Antibody variants against a C-type lysozyme inhibitor domain

Our target was a C-type lysozyme inhibitor domain-containing protein from Alphaproteobacteria.

Target sequence: MNHRQAAIFAVVLVAGTLAGRSQASAQSTFRNYRCADGTQFIVGFFQYDSRAHLQLDGKAVTLLKRLTVSGSRYSGGGVTLRITKAGLATLKHATRPATACELA

Starting antibody Fv, with VH and VL each numbered sequentially: VH: QVQLVQSGAEVKKPGSSVKVSCKASGYTFSISAISWVRQAPGQGLEYLGIIFPIFGVTNYNEKFKGRVTITADKSTSTAYMELSSLRSEDTAVYYCARSEISSGGLAQPFDVWGQGTMVTVSS VL: DVVMTQSPLSLPVTLGQPASISCRSSQSLVDSNGDTFLYWFQQRPGQSPRRLIYEASKRDSGVPDRFSGSGSGTDFTLKISRVEAEDVGVYYCMQSIEKSYTFGQGTKLEIK

The predicted pose of the binder on its target:
């Protein structure tokens, strides 16, 4: 059973306990970001999946949705991504300082 | 120009598997999605699933869960659909179709279609 | 699954006359952002499907302006203001609001 199928079943089990379901798009969406430190990345959000999917440095990284007071915050694998309601983002790599990112 | 070219017709026995290819050209394959849709003779369209090659993420129509596998090879700009445990009811034309991905926007489904691949399942 | 119901299933039309195809969904096709996930496709005899309309009412590039889409929520309509011979084929609505995309049964348009 692949990781995505297990996550789908887990979402059903926790439906109504995690706030992240409201930010999962009914349609798959993608955002292209350009960061002040020169990093560029595409983040994908998929139907019925509250996680954020990135490709950084040639490697796919899956980030879990985290609680936040405004906007959205995702983390996993030593990476943190924060996105404001206006679509601006902050990217934090485990080994790099946080960098500001704009929609490209 | 954007084009999807599929592999040729297949004749299969019940219980076997088929793997159909879909080669993309004229655009950046890794930043789009490829879906699969089938049409049994004289019937309507039926969605099978989608792959987003940049992330390796797939979603499948639950009706086909466990029998369909969609993959992609970014180095050859080719998507594949494999359907296992074939039955006579799986006789259909199988289409691949692109979903356009726009920065900051929605993926808009099925803007370009392949020519279709006839798969016939008979004993 | 979201059930998509088209009517009529067979639509004979005189050349130059208008045609109208209805599509109804078993649930709203509008998401929390206000976007509508309803699409129309044309399949001419012997050909692959072609997208005509995206997001209920937006015409794809190269689609003649005699084609228009309208509707919201659960009720949608495809109109052809003046049917031409090349419009013969089967028309499908489709929803993408749910993970498993579903099509209507198809409406076969033919010239009488």
């Amino acid at each position: 059973m692949n990781h995505r199928q297990a996550a789908i079943f887990a979402v059903v089990l926790v439906a109504g306990t995690l706030a992240g379901r409201s930010q999962a798009s009914a349609q798959s969406t993608f955002r292209n970001y350009r960061c002040a430190d020169g990093t560029q990345f595409i983040v994908g959000f998929f139907q019925y999946d509250s996680r954020a999917h990135l490709q950084l440095d040639g490697k796919a990284v899956t980030l879990l949705k985290r609680l936040t007071v405004s906007g959205s915050r995702y983390s996993g694998g030593g990476v943190t991504l924060r996105i404001t309601k206006a679509g601006l983002a902050t990217l934090k790599h485990a080994t790099r300082p946080a960098t500001a990112c704009e929609l490209a | 120009q954007v084009q999807l070219v599929q592999s040729g017709a297949e004749v299969k026995k019940p219980g076997s598997s088929v793997k159909v290819s879909c080669k993309a050209s004229g655009y950046t394959f890794s930043i789009s999605a490829i879906s699969w849709v089938r049409q049994a003779p004289g019937q309507g369209l039926e969605y099978l699933g989608i792959i987003f090659p940049i992330f390796g993420v797939t979603n499948y129509n639950e009706k086909f869960k466990g029998r369909v596998t969609i993959t992609a090879d970014k180095s050859t700009s080719t998507a594949y659909m494999e359907l296992s445990s074939l039955r006579s009811e799986d006789t259909a034309v199988y289409y691949c179709a692109r979903s356009e991905i726009s920065s900051g926007g929605l993926a808009q489904p099925f803007d370009v279609w392949g020519q279709g691949t006839m798969v016939t399942v008979s004993s | 699954d979201v059930v998509m119901t088209q009517s009529p299933l067979s639509l004979p039309v005189t050349l130059g006359q208008p045609a109208s195809i209805s599509c109804r969904s078993s649930q709203s096709l509008v998401d929390s952002n206000g976007d509508t996930f309803l699409y129309w496709f044309q399949q001419r005899p012997g050909q692959s499907p072609r997208r005509l309309i995206y997001e209920a009412s937006k015409r794809d590039s190269g689609v003649p302006d005699r084609f228009s889409g309208s509707g919201s929520g659960t009720d949608f309509t495809l109109k052809i203001s003046r049917v031409e011979a090349e419009d013969v084929g089967v028309y499908y609505c489709m929803q993408s609001i749910e993970k498993s995309y579903t099509f209507g049964q198809g409406t076969k348009l033919e010239i009488k």

All structures and binding effects here were computed rather than measured, so they may be mistaken.

Candidate 1. We began with VH F55S. In CDR-H2, Phe55 lay against a broad, mostly hydrophobic patch of the target: Phe30, Ile42, Val43, Gly44, Phe46, His53 and Leu54. As long as this swap was included, the binder was predicted to underperform the starting design, which remained the current lead. The model could not place the variant with confidence. Presumably a small, polar serine could not cover the surface that the ring had covered.

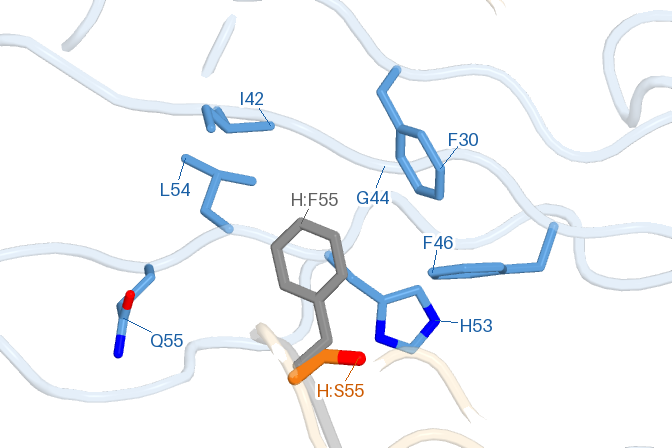
VH F55S laid onto the earlier pose, with the old side chain gray, the new one orange and target residues blue, among them Phe30, Ile42, Phe46 and His53. The close-ups each come from a single predicted structure, whose polar contacts are dashed; the text counts only contacts that most of the models share.

Candidate 2. In the same loop, VH F52E replaced a ring that touched target Ser28, Phe30 and Phe46. In silico, the swap lowered affinity, and it was dropped. No reliable pose emerged, but a likely cost was putting a charge, which prefers water, against aromatic side chains.

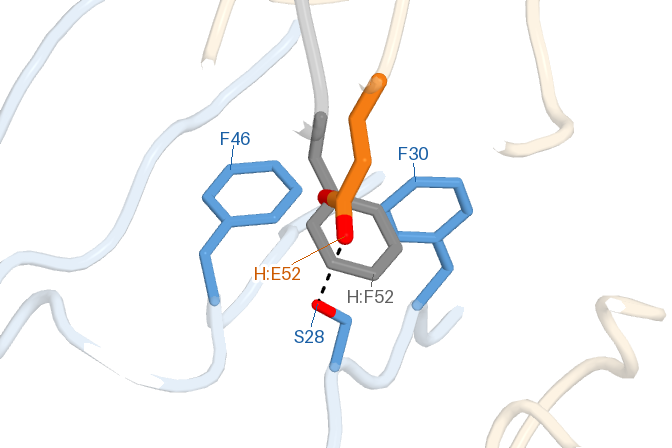
VH F52E beside target Ser28, Phe30 and Phe46.

Candidate 3. VH F52Y changed that same phenylalanine, the one resting on target Ser28, Phe30 and Phe46. By the model's reckoning, this variant was a far stronger binder, and it became the current lead. In a shifted pose, Tyr52 kept target Phe30 and Phe46 but left Ser28, and the backbone of VL Lys99 gained a hydrogen bond to target Gln47. Tyrosine may have preserved the aromatic packing while favoring a better overall fit, although no partner for its hydroxyl was evident.

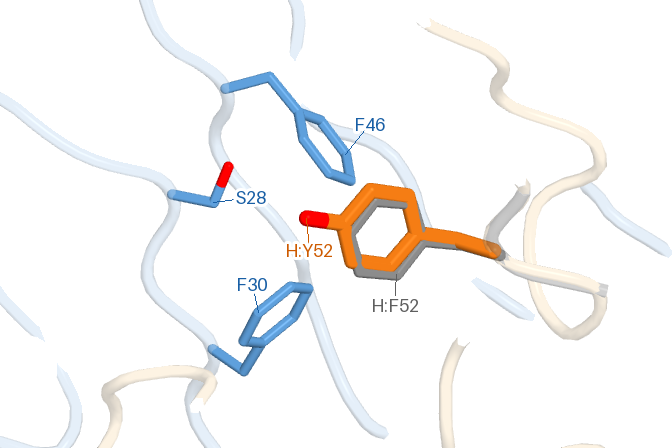
VH F52Y with target Ser28, Phe30 and Phe46, the old binder laid onto the new pose.

Candidate 4. Next came VH V57W, at a CDR-H2 valine that sat against target Phe46 and His53. Where this swap was made, predicted affinity fell sharply, so valine stayed. The pose was too uncertain to read contacts from. Tryptophan was probably too bulky for a space that suited a compact hydrophobic group.

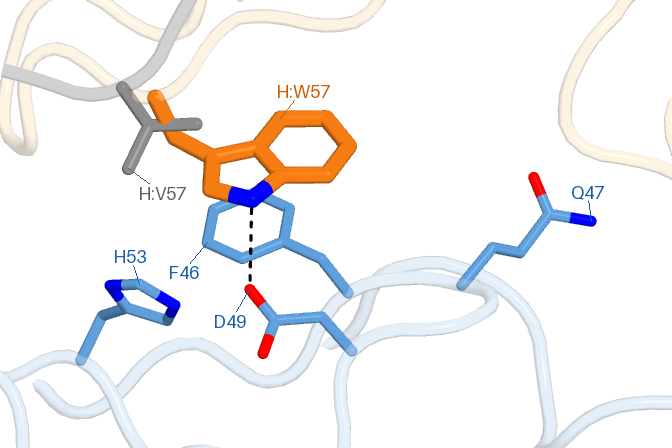
VH V57W among target Phe46, Gln47, Asp49 and His53.

Candidate 5. VH F55Y added a hydroxyl to the ring that covered target Phe30, Ile42, Val43, Gly44, Phe46, His53 and Leu54. With this swap included, the binder was expected to trail the current lead badly, and Phe55 was retained. Tyr55 made a hydrogen bond to the backbone of target Ile42 but no longer packed against Ile42 or Val43, and VH Ile54 also lost touch with Ile42. The new bond apparently did not repay the lost packing and the cost of burying a polar group.

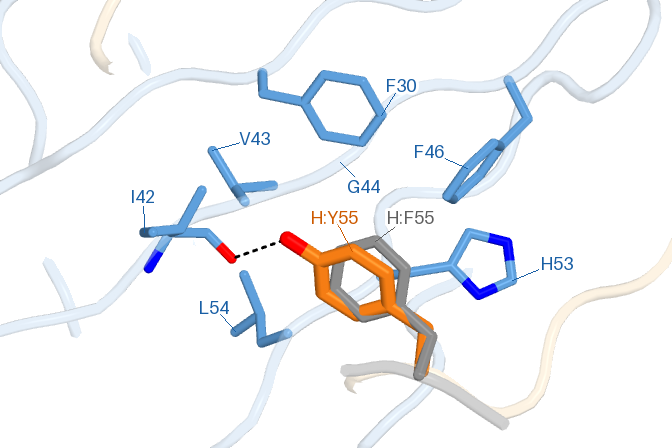
VH F55Y with target Phe30, Ile42, Val43, Gly44, Phe46, His53 and Leu54.

Candidate 6. Here the swaps came as a pair, VH S103T/VL E98K. Ser103, in CDR-H3, had no lasting contact with the target, while Glu98, in CDR-L3, hydrogen-bonded to target Tyr48. In silico, the pair reduced affinity, and neither swap was kept. VH Thr103 reached target Asn32, but VL Lys98 only grazed target Gln47 and Tyr48. Losing the glutamate's hydrogen bond was a plausible cause, though the effects could not be separated.

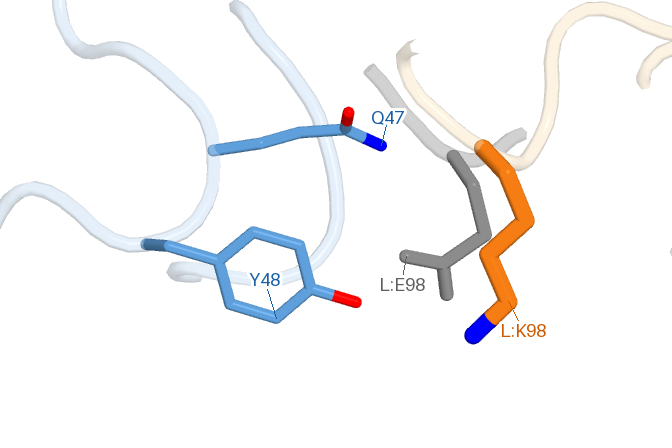
VL E98K near target Gln47 and Tyr48.

Candidate 7. VH Y52H/VL S96A altered the tyrosine lying on target Phe30 and Phe46, along with a CDR-L3 serine whose backbone hydrogen-bonded to target Gln27. The model judged this variant a much weaker binder than the current lead, and it was set aside. It yielded no dependable structure. Histidine's smaller, more polar ring may have suited the target's phenylalanines poorly, but the alanine could also have contributed.

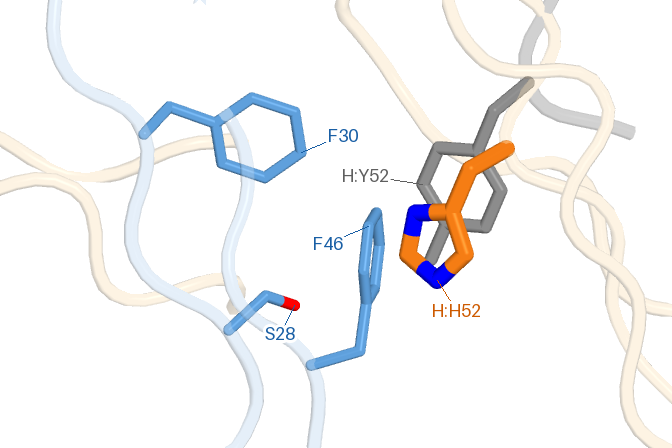
VH Y52H alongside target Ser28, Phe30 and Phe46.

Candidate 8. VH A107F enlarged a CDR-H3 alanine that touched target Phe30. Where phenylalanine went in, computed affinity dropped steeply, and the current lead stood. Phe107 lay against target Ser28 and Phe30, with a main-chain hydrogen bond to Ser28. The pose moved, adding contacts for VH Tyr52, Ile54 and Phe55 but breaking the bond from VL Lys99 to target Gln47. The added contacts did not explain the loss; perhaps the rigid ring forced a less favorable seating.

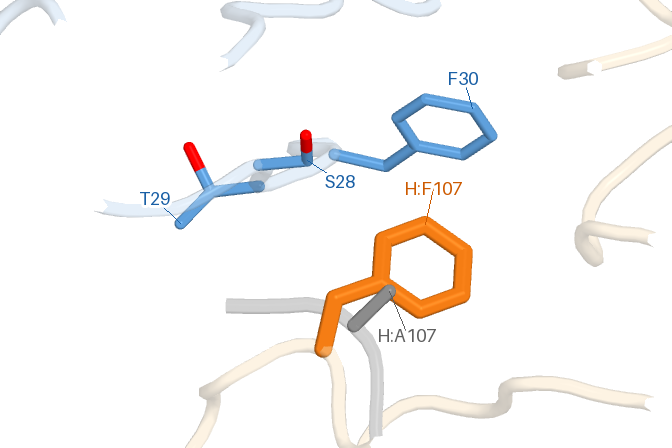
VH A107F with target Ser28, Thr29 and Phe30.

Candidate 9. VH G104R replaced a CDR-H3 glycine that had no consistent partner on the target. As long as it carried this swap, the binder was predicted to outbind the current lead, so Arg104 went forward with Tyr52. The arginine found no regular partner either. The pose shifted, however, and VL Asp31 bonded to the backbone of target Gln27, the backbone of VL Ile97 also bonded to Gln27, and VL Lys99 lost its bond to target Gln47. The benefit was probably indirect, perhaps through a less flexible loop.

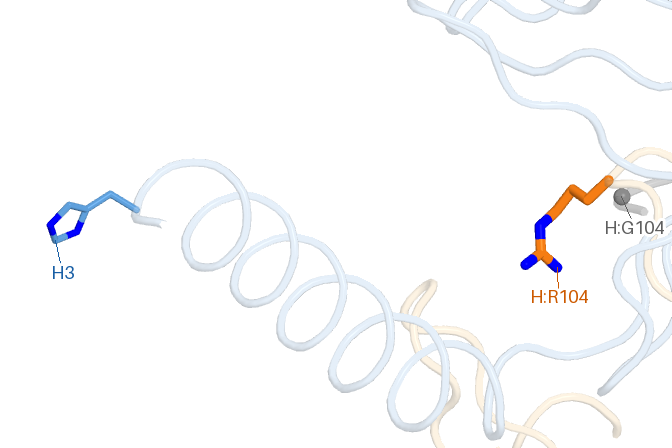
VH G104R shown with target His3.

Candidate 10. VH I101V trimmed a carbon from the CDR-H3 isoleucine that leaned on target Phe30. In silico, this cut affinity severely, and it was not adopted. Val101 still reached Phe30, but the binder repositioned. VH Tyr52 and Ala107 gained hydrogen bonds to target Ser28, while VL Asp31, Ser96 and Ile97 lost theirs to target Gln27. Isoleucine's extra length may have supported the pose in which VL engaged that loop.

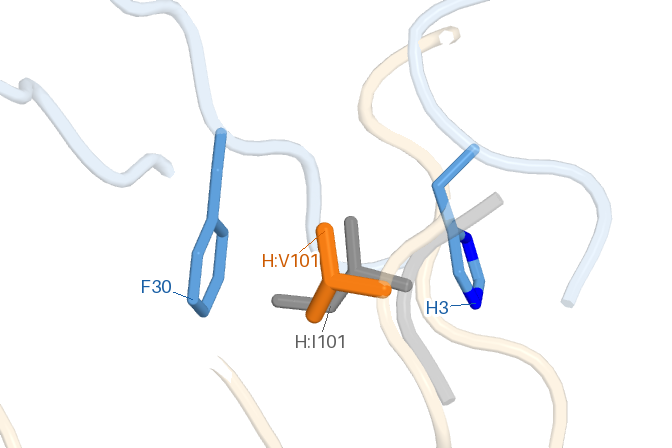
VH I101V with target His3 and Phe30, the old binder superposed on the new pose.

Candidate 11. VH I101V/VL E98Y combined the same trim beside target Phe30 with a change to the glutamate that touched and hydrogen-bonded to target Tyr48. By the model's reckoning, the variant was far weaker than the current lead, and it was discarded. VH Val101 kept its contact, whereas VL Tyr98 merely brushed target Gln47 and Tyr48. In the altered pose, VL Asp31 and Ser96 lost their bonds to target Gln27. Since I101V had been very costly alone, we could say only that tyrosine did not rescue it.

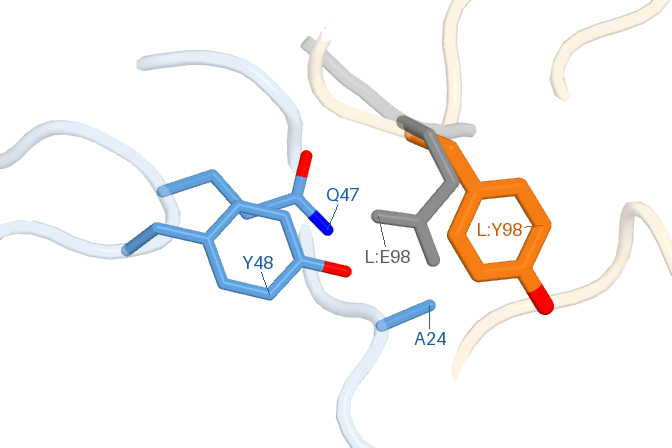
VL E98Y with target Ala24, Gln47 and Tyr48, the old binder laid onto the new pose.

Candidate 12. VL D31H took us to CDR-L1, where Asp31 touched target Ala26 and hydrogen-bonded to the backbone of Gln27. Where this swap was made, modelled affinity plunged, so aspartate remained. His31 still touched Ala26, but it bonded to that residue's backbone instead, and the pose changed. A short carboxylate, well suited to accepting a backbone hydrogen bond, seemed to fit this spot better than a ring.

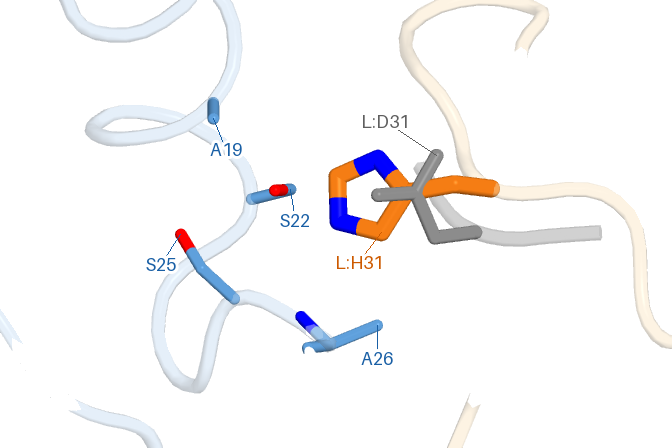
VL D31H with target Ala19, Ser22, Ser25 and Ala26, the old binder overlaid on the new pose.

Candidate 13. VH I101T returned to the isoleucine against target Phe30. With threonine included, the binder was expected to fall far short of the current lead, which was unchanged. The model settled on no trustworthy pose. Threonine is short like valine and also polar, so it probably made a poor partner for the phenyl ring.

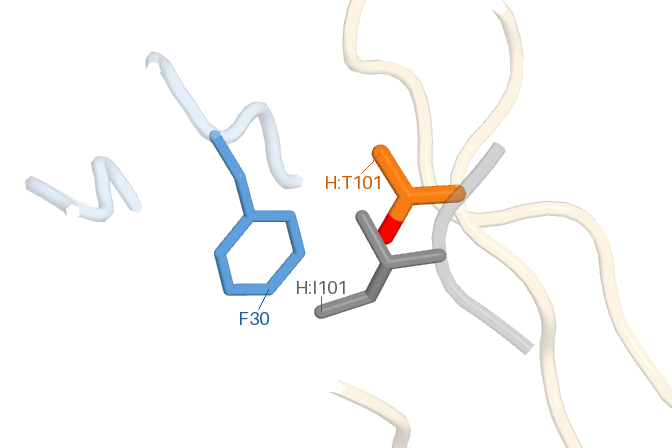
VH I101T next to target Phe30.

Candidate 14. VH Y52F/VL S96T removed the hydroxyl from the ring on target Phe30 and Phe46, and added a methyl to the serine whose backbone bonded to target Gln27. In silico, the pair lowered affinity greatly and was not kept. VH Phe52 added target Ser28 to its neighbors, and VL Thr96 bonded to target Gln27 and Gln47. As the pose moved, though, VL Asp31 and Ile97 lost their hydrogen bonds to the target. Candidate 3 suggested that giving up tyrosine mattered, but threonine's share was unresolved.

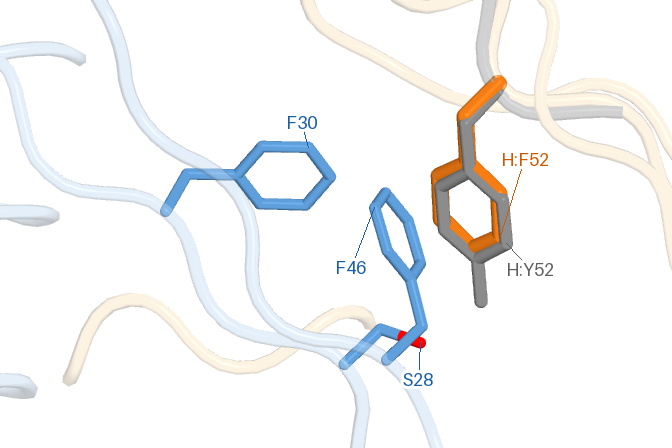
VH Y52F with target Ser28, Phe30 and Phe46, the old binder placed on the new pose.

Candidate 15. VH I101Y put an aromatic ring where isoleucine met target Phe30. The model rated this variant a weaker binder than the current lead, and Ile101 stayed. Tyr101 still lay on Phe30, and VL Lys99 regained its bond to target Gln47, but VL Asp31 lost its bond to target Gln27. The penalty was milder than with valine or threonine, suggesting that this position tolerated extra bulk better than a shorter side chain.

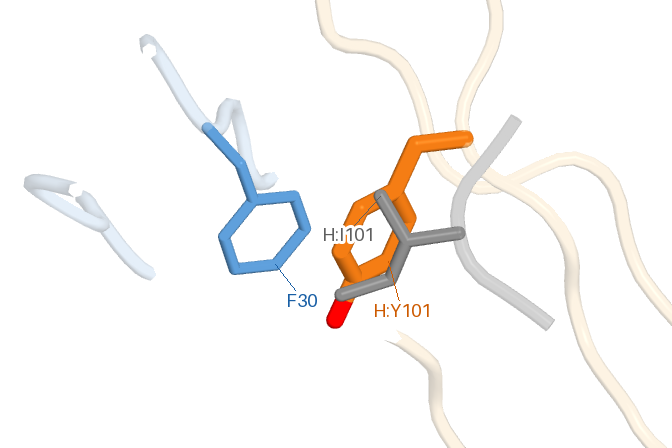
VH I101Y beside target Phe30.

Candidate 16. VH A107L/VL D35N changed an alanine that by now only skimmed target Phe30, and a CDR-L1 aspartate with no stable target contact. Where these swaps were made, predicted affinity climbed, and both entered the current lead. VH Leu107 still hardly met Phe30, and VL Asn35 found no steady partner. Elsewhere, VL Asp31 and Ile97 settled against target Gln27 and VL Lys99 bonded to target Gln47, while VL Asp31 and Ser96 lost their bonds to Gln27. These trades offered no clear explanation, and neither swap could be credited alone.

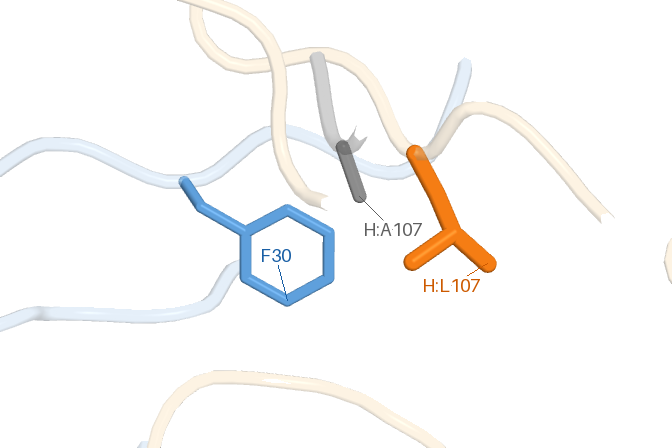
VH A107L near target Phe30.

Candidate 17. VH Y52N exchanged the ring on target Phe30 and Phe46 for a small amide. As long as asparagine was present, the binder was predicted to underperform the current lead by a wide margin, so tyrosine was retained. Asn52 still touched those phenylalanines, while VL Ile97 stopped packing against target Gln27. An amide presumably offered much less hydrophobic surface, even with the same neighbors.

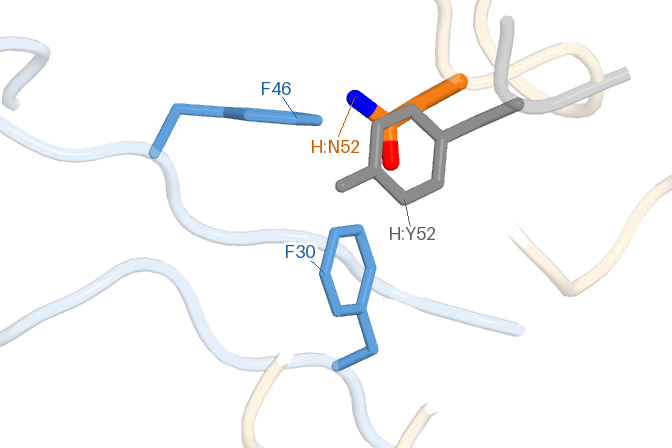
VH Y52N with target Phe30 and Phe46.

The best design overall was candidate 16, carrying VH F52Y/G104R/A107L and VL D35N. It was predicted to bind far better than the start, and its interface was modelled with confidence.

Its sequence: VH: QVQLVQSGAEVKKPGSSVKVSCKASGYTFSISAISWVRQAPGQGLEYLGIIYPIFGVTNYNEKFKGRVTITADKSTSTAYMELSSLRSEDTAVYYCARSEISSRGLLQPFDVWGQGTMVTVSS VL: DVVMTQSPLSLPVTLGQPASISCRSSQSLVDSNGNTFLYWFQQRPGQSPRRLIYEASKRDSGVPDRFSGSGSGTDFTLKISRVEAEDVGVYYCMQSIEKSYTFGQGTKLEIK

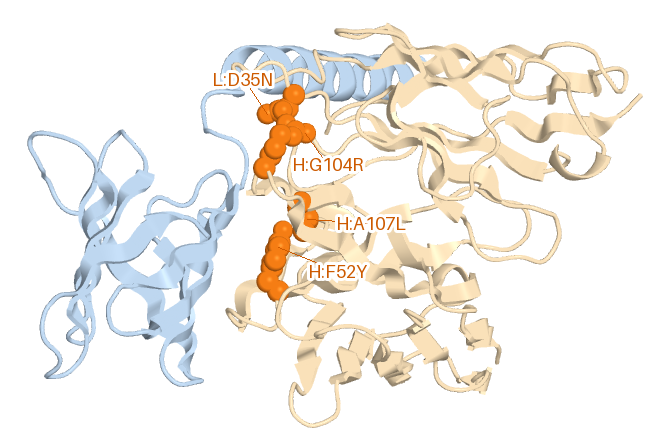
The whole final complex, with the target pale blue, the binder pale orange and the side chains that differ from the start as orange spheres.

So what did this target want from a binder? Above all, the predictions favored well-fitted hydrophobic cover for its strand residues Phe30, Ile42 and His53 and the nearby loop residue Phe46. In VH, that meant tyrosine at 52, phenylalanine at 55, a compact valine at 57 and isoleucine at 101, with Ile31 and Ile54 resting on target Ile42.

The target's loop residues Gln27, Gln47 and Tyr48 were met by VL. There the favored design kept Asp31 and Phe37 against Gln27, backbone hydrogen bonds from Ile97 and Lys99, and Glu98 bonded to Tyr48, although Glu98 was never changed alone. The predictions also favored VH Arg104 and the VH Leu107/VL Asn35 pair, apparently for indirect reasons.

They argued against small or charged replacements for the ring at VH 52, serine or tyrosine at VH 55, large rings at VH 57 or 107, histidine at VL 31, and tyrosine or especially a shorter side chain at VH 101. An extra hydrogen bond or contact was no guarantee of better predicted binding when it came with a disturbed fit elsewhere.